Student: The target is a DUF1580 domain-containing protein from Pirellulaceae: MKSTDLLTEDILTMSQAAKELPNRPNVSTLWRWANRGLKGKKLETLRIGGRNTVTSRQALTRFLDAINE

The starting binder is an antibody Fv, numbered sequentially along each chain: VH: EVQLLESGGGLVQPGGSLRLSCAASGFTFSDNVMSWVRQAPGKGLEWVSAILDDGSQTYYADSVKGRFTISRDNSKNTLYLQMNSLRAEDTAVYYCARLDVTKGYPFDLWGRGTLVTVSS VL: QSVLTQPPSVSAAPGQKVTISCSGSSSNIGYVSVSWYQQLPGTAPKLLIYDNSKRPSGIPDRFSGSKSGTSATLGITGLQTGDEADYYCGTGDSSLKAKVFGGGTKLTVL

The two are predicted to dock like this:
């Protein structure tokens, strides 16, 4: 389970998050960022019960900023 | 018909306790993040608390932390707010509200509210 | 006391246009999208605008929303007497780790 920040941010499904990126990567890329990470950073997520994992617009920005230091 | 119906409001003395309930119908309650929002008479809206769809995480405004407890019973489609150590400033109409994940968690469904009055 | 600042009241004649402002900071409006709520007299709030500018189903397009920097604006055109209500902006705040609202704006249609 990820941070309470996601509840107070702009929640996106993983599919919505992929569509907001300029390159529109496959959603599987975002799942890889969440599960395995990239450059030692993981995309923050929140699991909604036993349902889909979500992220946030702000979490996506934090992740991209972190990997591009 | 999709609706939320709050109950349990009333008059209580400072330092007292009260438990609010919110009955949900017309949608899958167990799929939804729920919240309490209050409105003091003649005043604006104030967020109070939220709870994830499975109850695994709870969130509170600083003004109520340690005094209020949000909970849910998904088998009864009911949201609760246990309010302890009540103060005059807790006097408000308490709304039950649903947060819609598909819209980035705005409050997309509201009950009609229940009045809590904290007074000597 | 509200984290977001709204004018206490605005008024205009039927058929006219009005805007309602909502001023915040970099920890809220400057960071998180804005929603707007309409509260008709004696009723619960109703979602009017989400994600800065989107309308849920059933909300007519004479209601609009926008955001620039740390400020947001609700626009209402073709004012009707039934639009008399209190209007609230809302968003998340990263510093408070909470949902926050404006103090509300009473719209009078004269």
């Amino acid at each position: 389970m990820k941070s309470t920040d996601l509840l107070t941010e702009d929640i996106l499904t993983m599919s919505q998050a992929a569509k907001e990126l300029p390159n529109r990567p496959n959603v599987s890329t975002l799942w890889r960022w969440a599960n395995r990470g990239l450059k030692g950073k993981k995309l923050e997520t929140l699991r909604i019960g036993g349902r889909n994992t979500v992220t946030s617009r702000q979490a996506l920005t934090r992740f991209l900023d972190a990997i591009n230091e | 018909e999709v609706q939320l119906l709050e109950s349990g409001g009333g008059l209580v003395q400072p330092g007292g306790s009260l438990r609010l309930s919110c009955a949900a119908s017309g949608f899958t309650f167990s799929d939804n993040v729920m919240s309490w929002v209050r409105q003091a008479p003649g005043k604006g809206l104030e967020w109070v608390s939220a709870i994830l769809d499975d109850g695994s995480q709870t969130y509170y405004a600083d003004s109520v932390k340690g005094r209020f407890t949000i909970s849910r019973d998904n088998s009864k489609n009911t949201l609760y707010l246990q309010m302890n150590s009540l103060r005059a400033e807790d006097t408000a109409v308490y709304y039950c509200a649903r947060l819609d994940v598909t819209k980035g968690y705005p409050f997309d469904l509201w009950g009609r509210g229940t009045l809590v009055t904290v007074s000597s | 006391q509200s984290v977001l600042t709204q004018p206490p009241s605005v008024s205009a004649a039927p058929g006219q246009k009005v805007t309602i402002s909502c001023s915040g900071s970099s920890s809220n409006i400057g960071y998180v999208s804005v929603s707007w709520y309409q509260q008709l007299p004696g009723t619960a709030p109703k979602l009017l605008i989400y994600d800065n500018s989107k309308r849920p189903s059933g909300i007519p397009d004479r209601f609009s929303g926008s955001k620039s920097g740390t400020s947001a604006t609700l626009g209402i055109t073709g004012l009707q007497t039934g639009d008399e209500a209190d209007y609230y902006c809302g968003t998340g705040d990263s510093s408070l780790k909470a949902k926050v609202f404006g103090g509300g704006t009473k719209l009078t249609v004269l």

Where do they meet?

Tutor: Every structure and binding outcome here is computed, not measured. The heavy chain covers the target's hydrophobic L7, I11, L46 and I48. The light chain meets its more polar side, including loop residues E9 and D10 and helical R57, Q58 and R62.

Student: What happens to binding with heavy-chain D54N and light-chain Y31L?

Tutor: It is predicted to stay about level, so the start remains the incumbent, our best so far. Heavy-chain N54 still rests against target G49. Light-chain L31 keeps both packing and a backbone hydrogen bond with target Q58. It loses tyrosine's hydrogen bond to target R62, which seems dispensable here.

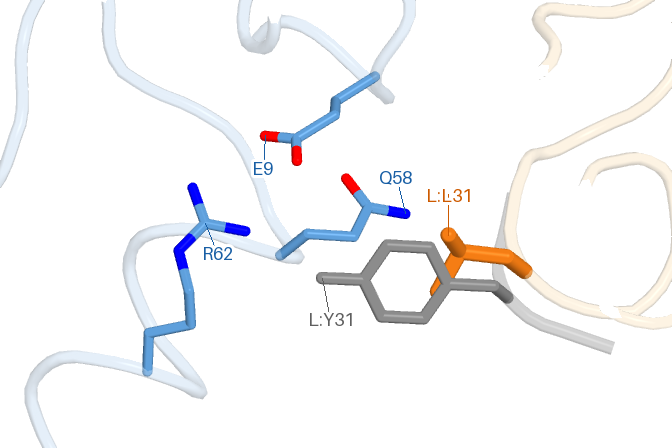
Light-chain Y31L near target E9, Q58 and R62, with the old side chain gray, the new one orange and target residues blue. Here and below, any dashes link polar atoms that lie close in one sampled model; the discussion ignores those that don't recur across predictions.

Student: Would light-chain S33P raise or lower binding?

Tutor: Lower it, by prediction. This CDR-L1 serine hydrogen-bonds to target D10 through both backbone and side chain. Proline has neither an amide hydrogen nor a hydroxyl, a plausible cause, although the design cannot be placed reliably.

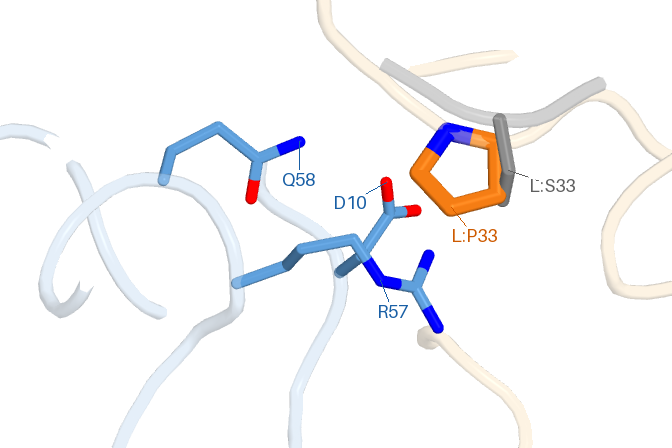
Light-chain S33P laid onto the earlier pose, near target D10, R57 and Q58.

Student: Up, down or flat for heavy-chain V33T and D53T with light-chain D93Y?

Tutor: Roughly flat in the model, so the incumbent stays. The pose shifts, and heavy-chain T53 bonds to the target backbone at I48 instead of G49. Heavy-chain T33 has no stable partner, while light-chain Y93 lies against target D10. Gains and losses may cancel.

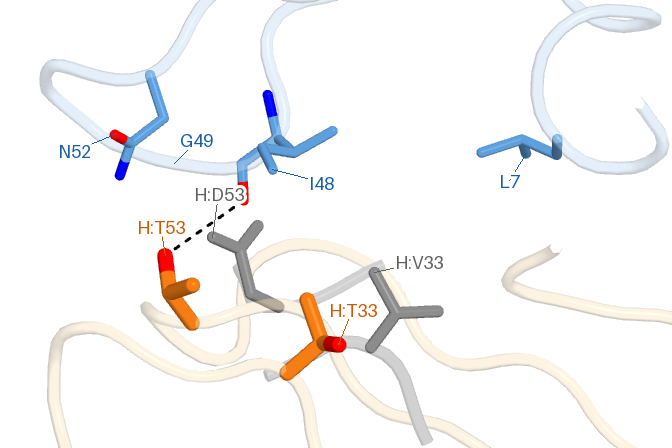
Heavy-chain D53T and V33T near target L7, I48, G49 and N52.

Student: What happens with light-chain V32H, G92S and A98H?

Tutor: Predicted binding deteriorates. Light-chain V32 sits against target E9, while the other two positions graze target T8. Larger residues may crowd this area, but without a dependable pose the cause is unclear.

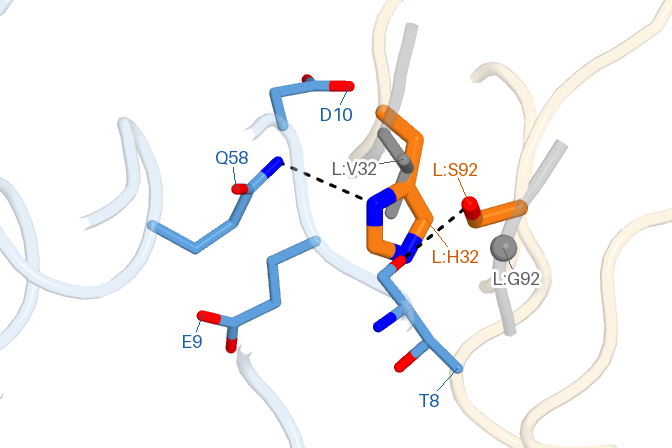
Light-chain V32H and G92S near target T8, E9, D10 and Q58.

Student: Would heavy-chain L99F raise or lower binding?

Tutor: Raise it, the model suggests, making this the incumbent. In CDR-H3, leucine only brushes target L7, whereas phenylalanine packs against target I11. Heavy-chain V101 also gains target I48, though heavy-chain D54 leaves target G49. The larger ring probably fills the hydrophobic patch better.

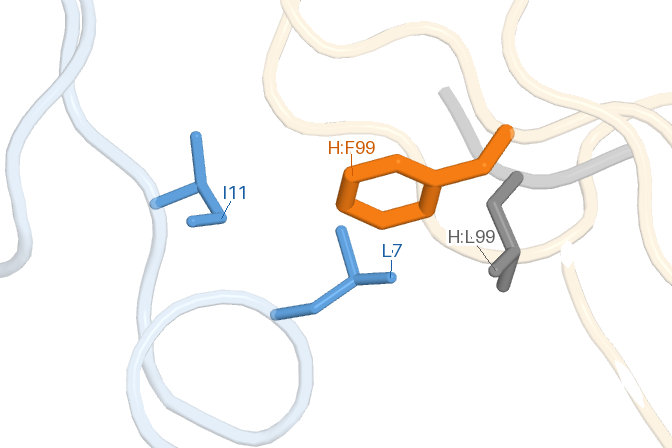
Heavy-chain L99F near target L7 and I11.

Student: Up, down or flat for heavy-chain D53Y and Q57F with light-chain Y31D?

Tutor: Down, as computed. Both CDR-H2 edits trade hydrogen bonds for packing: position 53 loses its bond to the target's G49 backbone, and 57 its bond to target S3. Light-chain D31 also gives up packing against target Q58. Any of these losses could contribute.

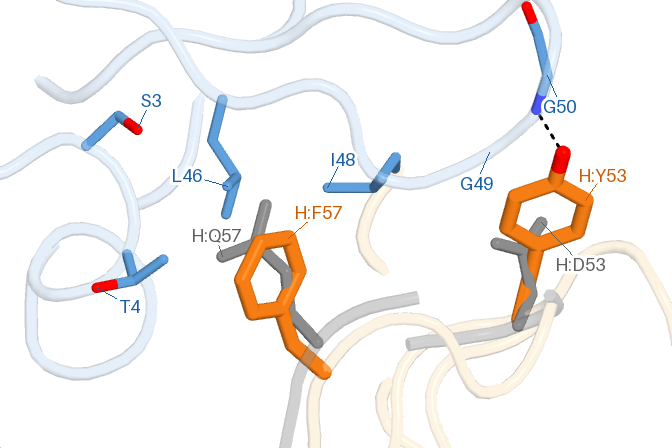
Heavy-chain D53Y and Q57F near target S3, T4, I48, G49 and G50.

Student: What does light-chain G92H do to binding?

Tutor: It is expected to weaken it. Histidine in CDR-L3 presses on target T8, which glycine hardly reaches, but heavy-chain F99 loses target I11 and heavy-chain V33 loses target I48. Bulk here may disturb hydrophobic packing elsewhere.

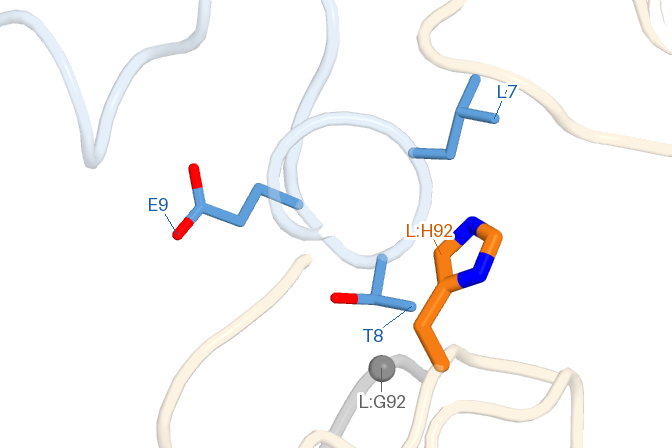
Light-chain G92H near target L7, T8 and E9.

Student: Would heavy-chain Q57W with light-chain K99R raise or lower binding?

Tutor: Raise it, by prediction, and both edits join the incumbent. Tryptophan replaces a hydrogen bond to target S3 with one to T4, and covers target T4 and L7 in place of heavy-chain Y59. Arginine keeps lysine's contact with target T8 and adds bonds to the L7 and E9 backbone, plausibly because its guanidinium can span several carbonyls. Their separate contributions are unknown.

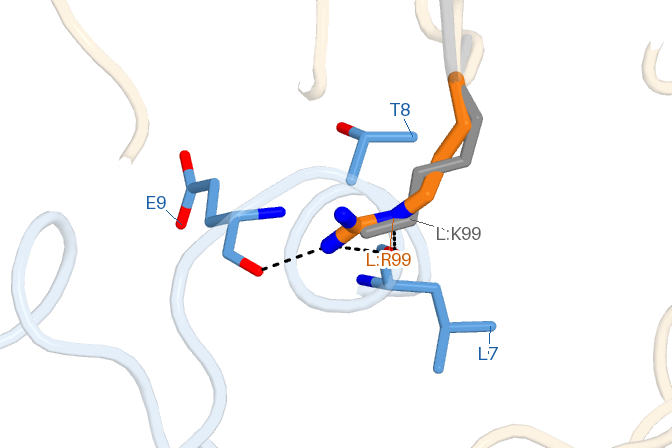
Light-chain K99R near target L7, T8 and E9.

Student: Up, down or flat for light-chain Y31K, S33D and R99N?

Tutor: Sharply down in the model. Asparagine loses arginine's bonds to the target backbone, and lysine loses tyrosine's packing against target Q58. Aspartate takes over the salt bridge to target R57 from light-chain D51, but sits beside target D10, where repulsion is likely.

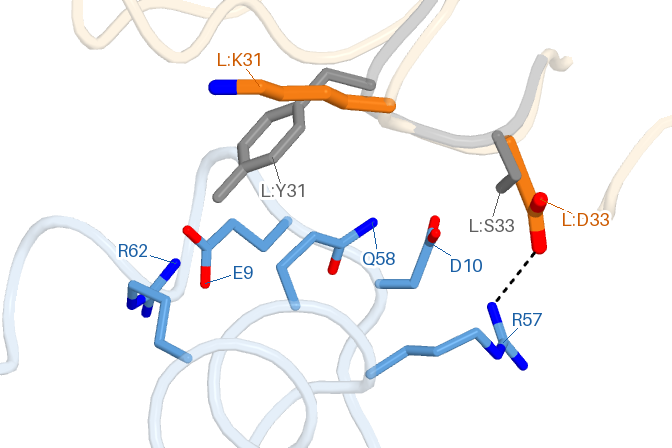
Light-chain Y31K and S33D near target D10, R57, Q58 and R62.

Student: What happens with heavy-chain L52K plus light-chain Y31H and R99M?

Tutor: Predicted binding deteriorates greatly. Lysine adds a bond to the target's R47 backbone, while histidine loses the one to target R62. Methionine still touches target T8 but cannot donate hydrogen bonds to L7 and E9, suggesting that length alone cannot replace arginine.

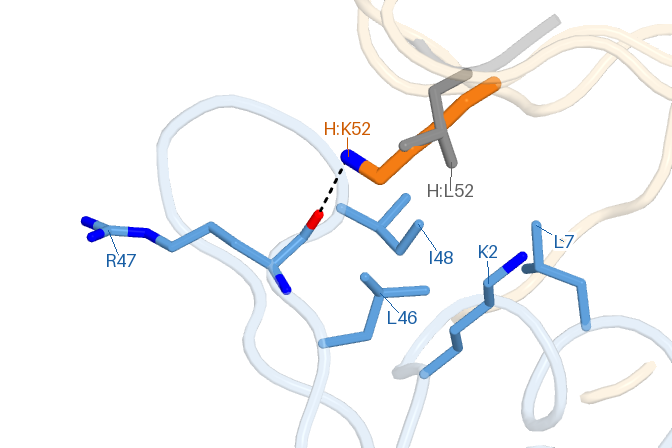
Heavy-chain L52K near target L46, R47 and I48.

Student: Would light-chain D93S, A98T and R99V raise or lower binding?

Tutor: Lower it a great deal, as modelled. Threonine gains packing against target T8, but serine and valine make no lasting contact. Once again arginine's backbone bonds vanish, along with heavy-chain W47's contact with target T8. That recurrence implicates light-chain R99, although no design isolates it.

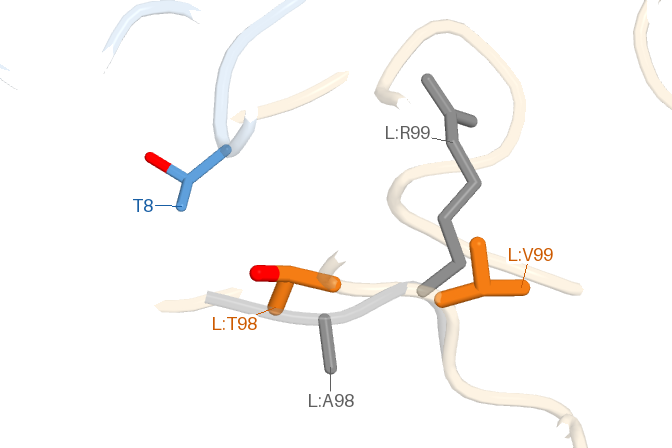
Light-chain R99V and A98T near target T8, with the old binder laid onto the new pose.

Student: Up, down or flat for heavy-chain D53M and Y105N with light-chain V32A?

Tutor: Up, by prediction, giving a new incumbent with a shifted pose. Heavy-chain M53 pairs backbone to backbone with target I48 and lies against I48 and N52. In CDR-H3, tyrosine has no consistent partner, whereas asparagine bonds to the target backbone at L6 and E9 and takes over I11 from heavy-chain F99. Light-chain A32 gives up packing against target E9, perhaps making room for the shift. The credit belongs to the combination.

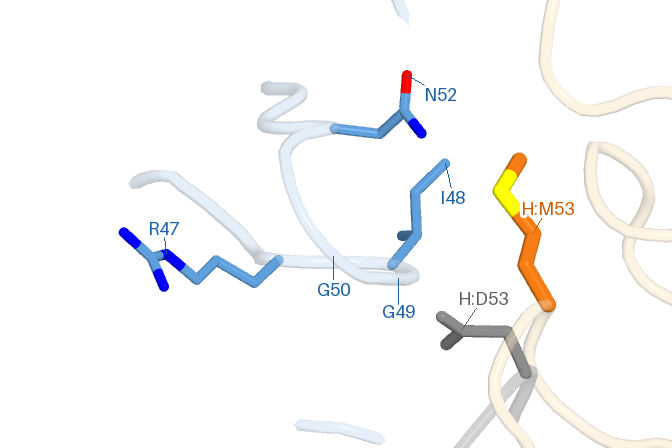
Heavy-chain D53M near target I48, G49 and N52.

Student: What happens with heavy-chain L52I and G104E plus light-chain R99K?

Tutor: Binding is expected to deteriorate. Isoleucine loses leucine's packing against target I48, and heavy-chain M53 loses its backbone pairing. Glutamate forms a salt bridge with target R57 but approaches the like-charged target E20. Lysine preserves arginine's contacts with target L7, so the heavy-chain edits look the likelier cause.

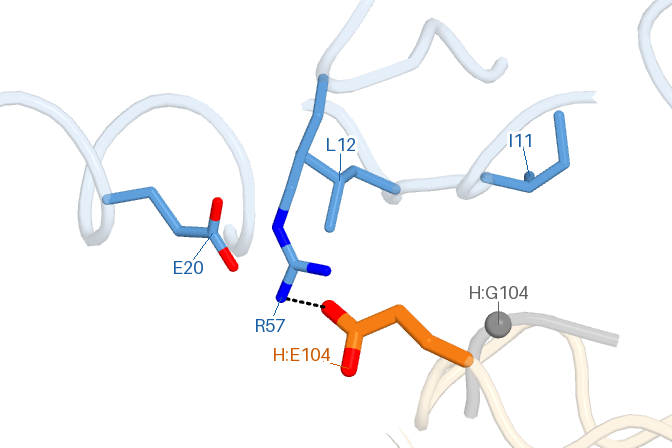
Heavy-chain G104E near target L12, E20 and R57.

Student: Would heavy-chain S56D and F99L with light-chain A32F raise or lower binding?

Tutor: Lower it steeply, the model says. No trustworthy pose emerges, so explanations are tentative. Heavy-chain S56 has no firm contact to lose, but the heavy-chain F99 ring, now against target L6, is removed. Phenylalanine at light-chain 32 may crowd target T8, D10 and Q58.

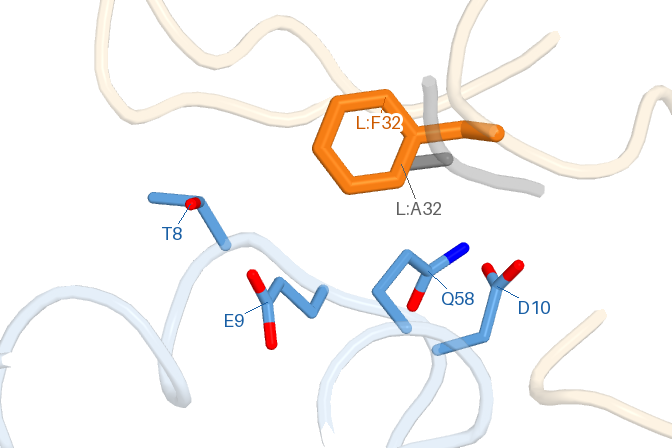
Light-chain A32F near target T8, E9, D10 and Q58.

Student: Up, down or flat for heavy-chain N105Y with light-chain A32D?

Tutor: Far down, as computed. Tyrosine forfeits asparagine's bonds to target L6 and E9 and its contact with I11. Aspartate touches target T8 and E9 but brings negative charge near D10. Heavy-chain M53 also loses its backbone pairing with target I48.

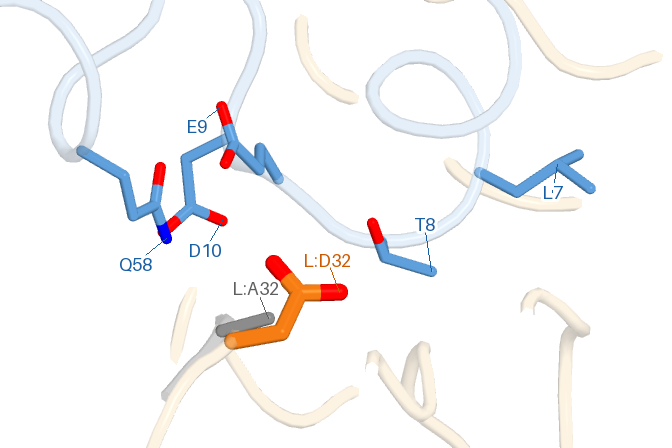
Light-chain A32D near target T8, E9 and D10.

Student: Which design is best overall?

Tutor: The incumbent, with heavy-chain D53M, Q57W, F99 in place of leucine, and Y105N, plus light-chain V32A and K99R. It has a confidently modelled interface and is predicted to bind far better than the start: VH: EVQLLESGGGLVQPGGSLRLSCAASGFTFSDNVMSWVRQAPGKGLEWVSAILMDGSWTYYADSVKGRFTISRDNSKNTLYLQMNSLRAEDTAVYYCARFDVTKGNPFDLWGRGTLVTVSS VL: QSVLTQPPSVSAAPGQKVTISCSGSSSNIGYASVSWYQQLPGTAPKLLIYDNSKRPSGIPDRFSGSKSGTSATLGITGLQTGDEADYYCGTGDSSLKARVFGGGTKLTVL

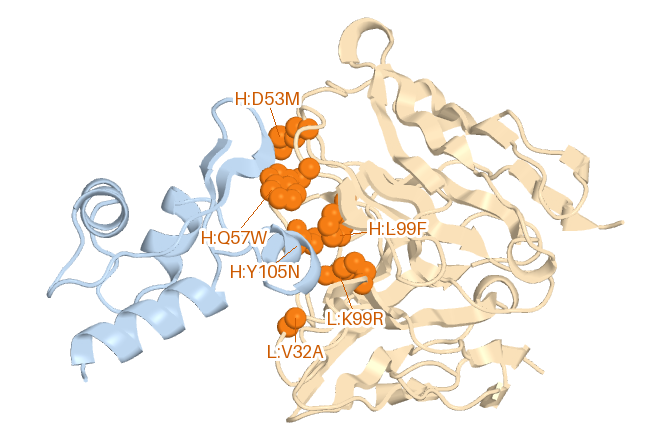
The whole final complex, with the target pale blue, the binder pale orange and side chains that differ from the start as orange spheres.

Student: What does this target want from a binder?

Tutor: The predictions favor hydrophobic cover for target L6, L7, I11 and I48, combined with hydrogen bonds to exposed target backbone. Phenylalanine at heavy-chain 99 is the only gain shown by a single edit. Grouped edits support methionine at heavy-chain 53, tryptophan at heavy-chain 57, and two hydrogen-bond donors: asparagine at heavy-chain 105 and arginine at light-chain 99.

On the polar side, they favor keeping light-chain S33 against target D10, light-chain D51 against target R57, and a residue at light-chain 31 that packs against target Q58. They disfavor bulk at light-chain 32 and 92, proline at light-chain 33, acidic residues beside target D10, and uncharged replacements for light-chain R99.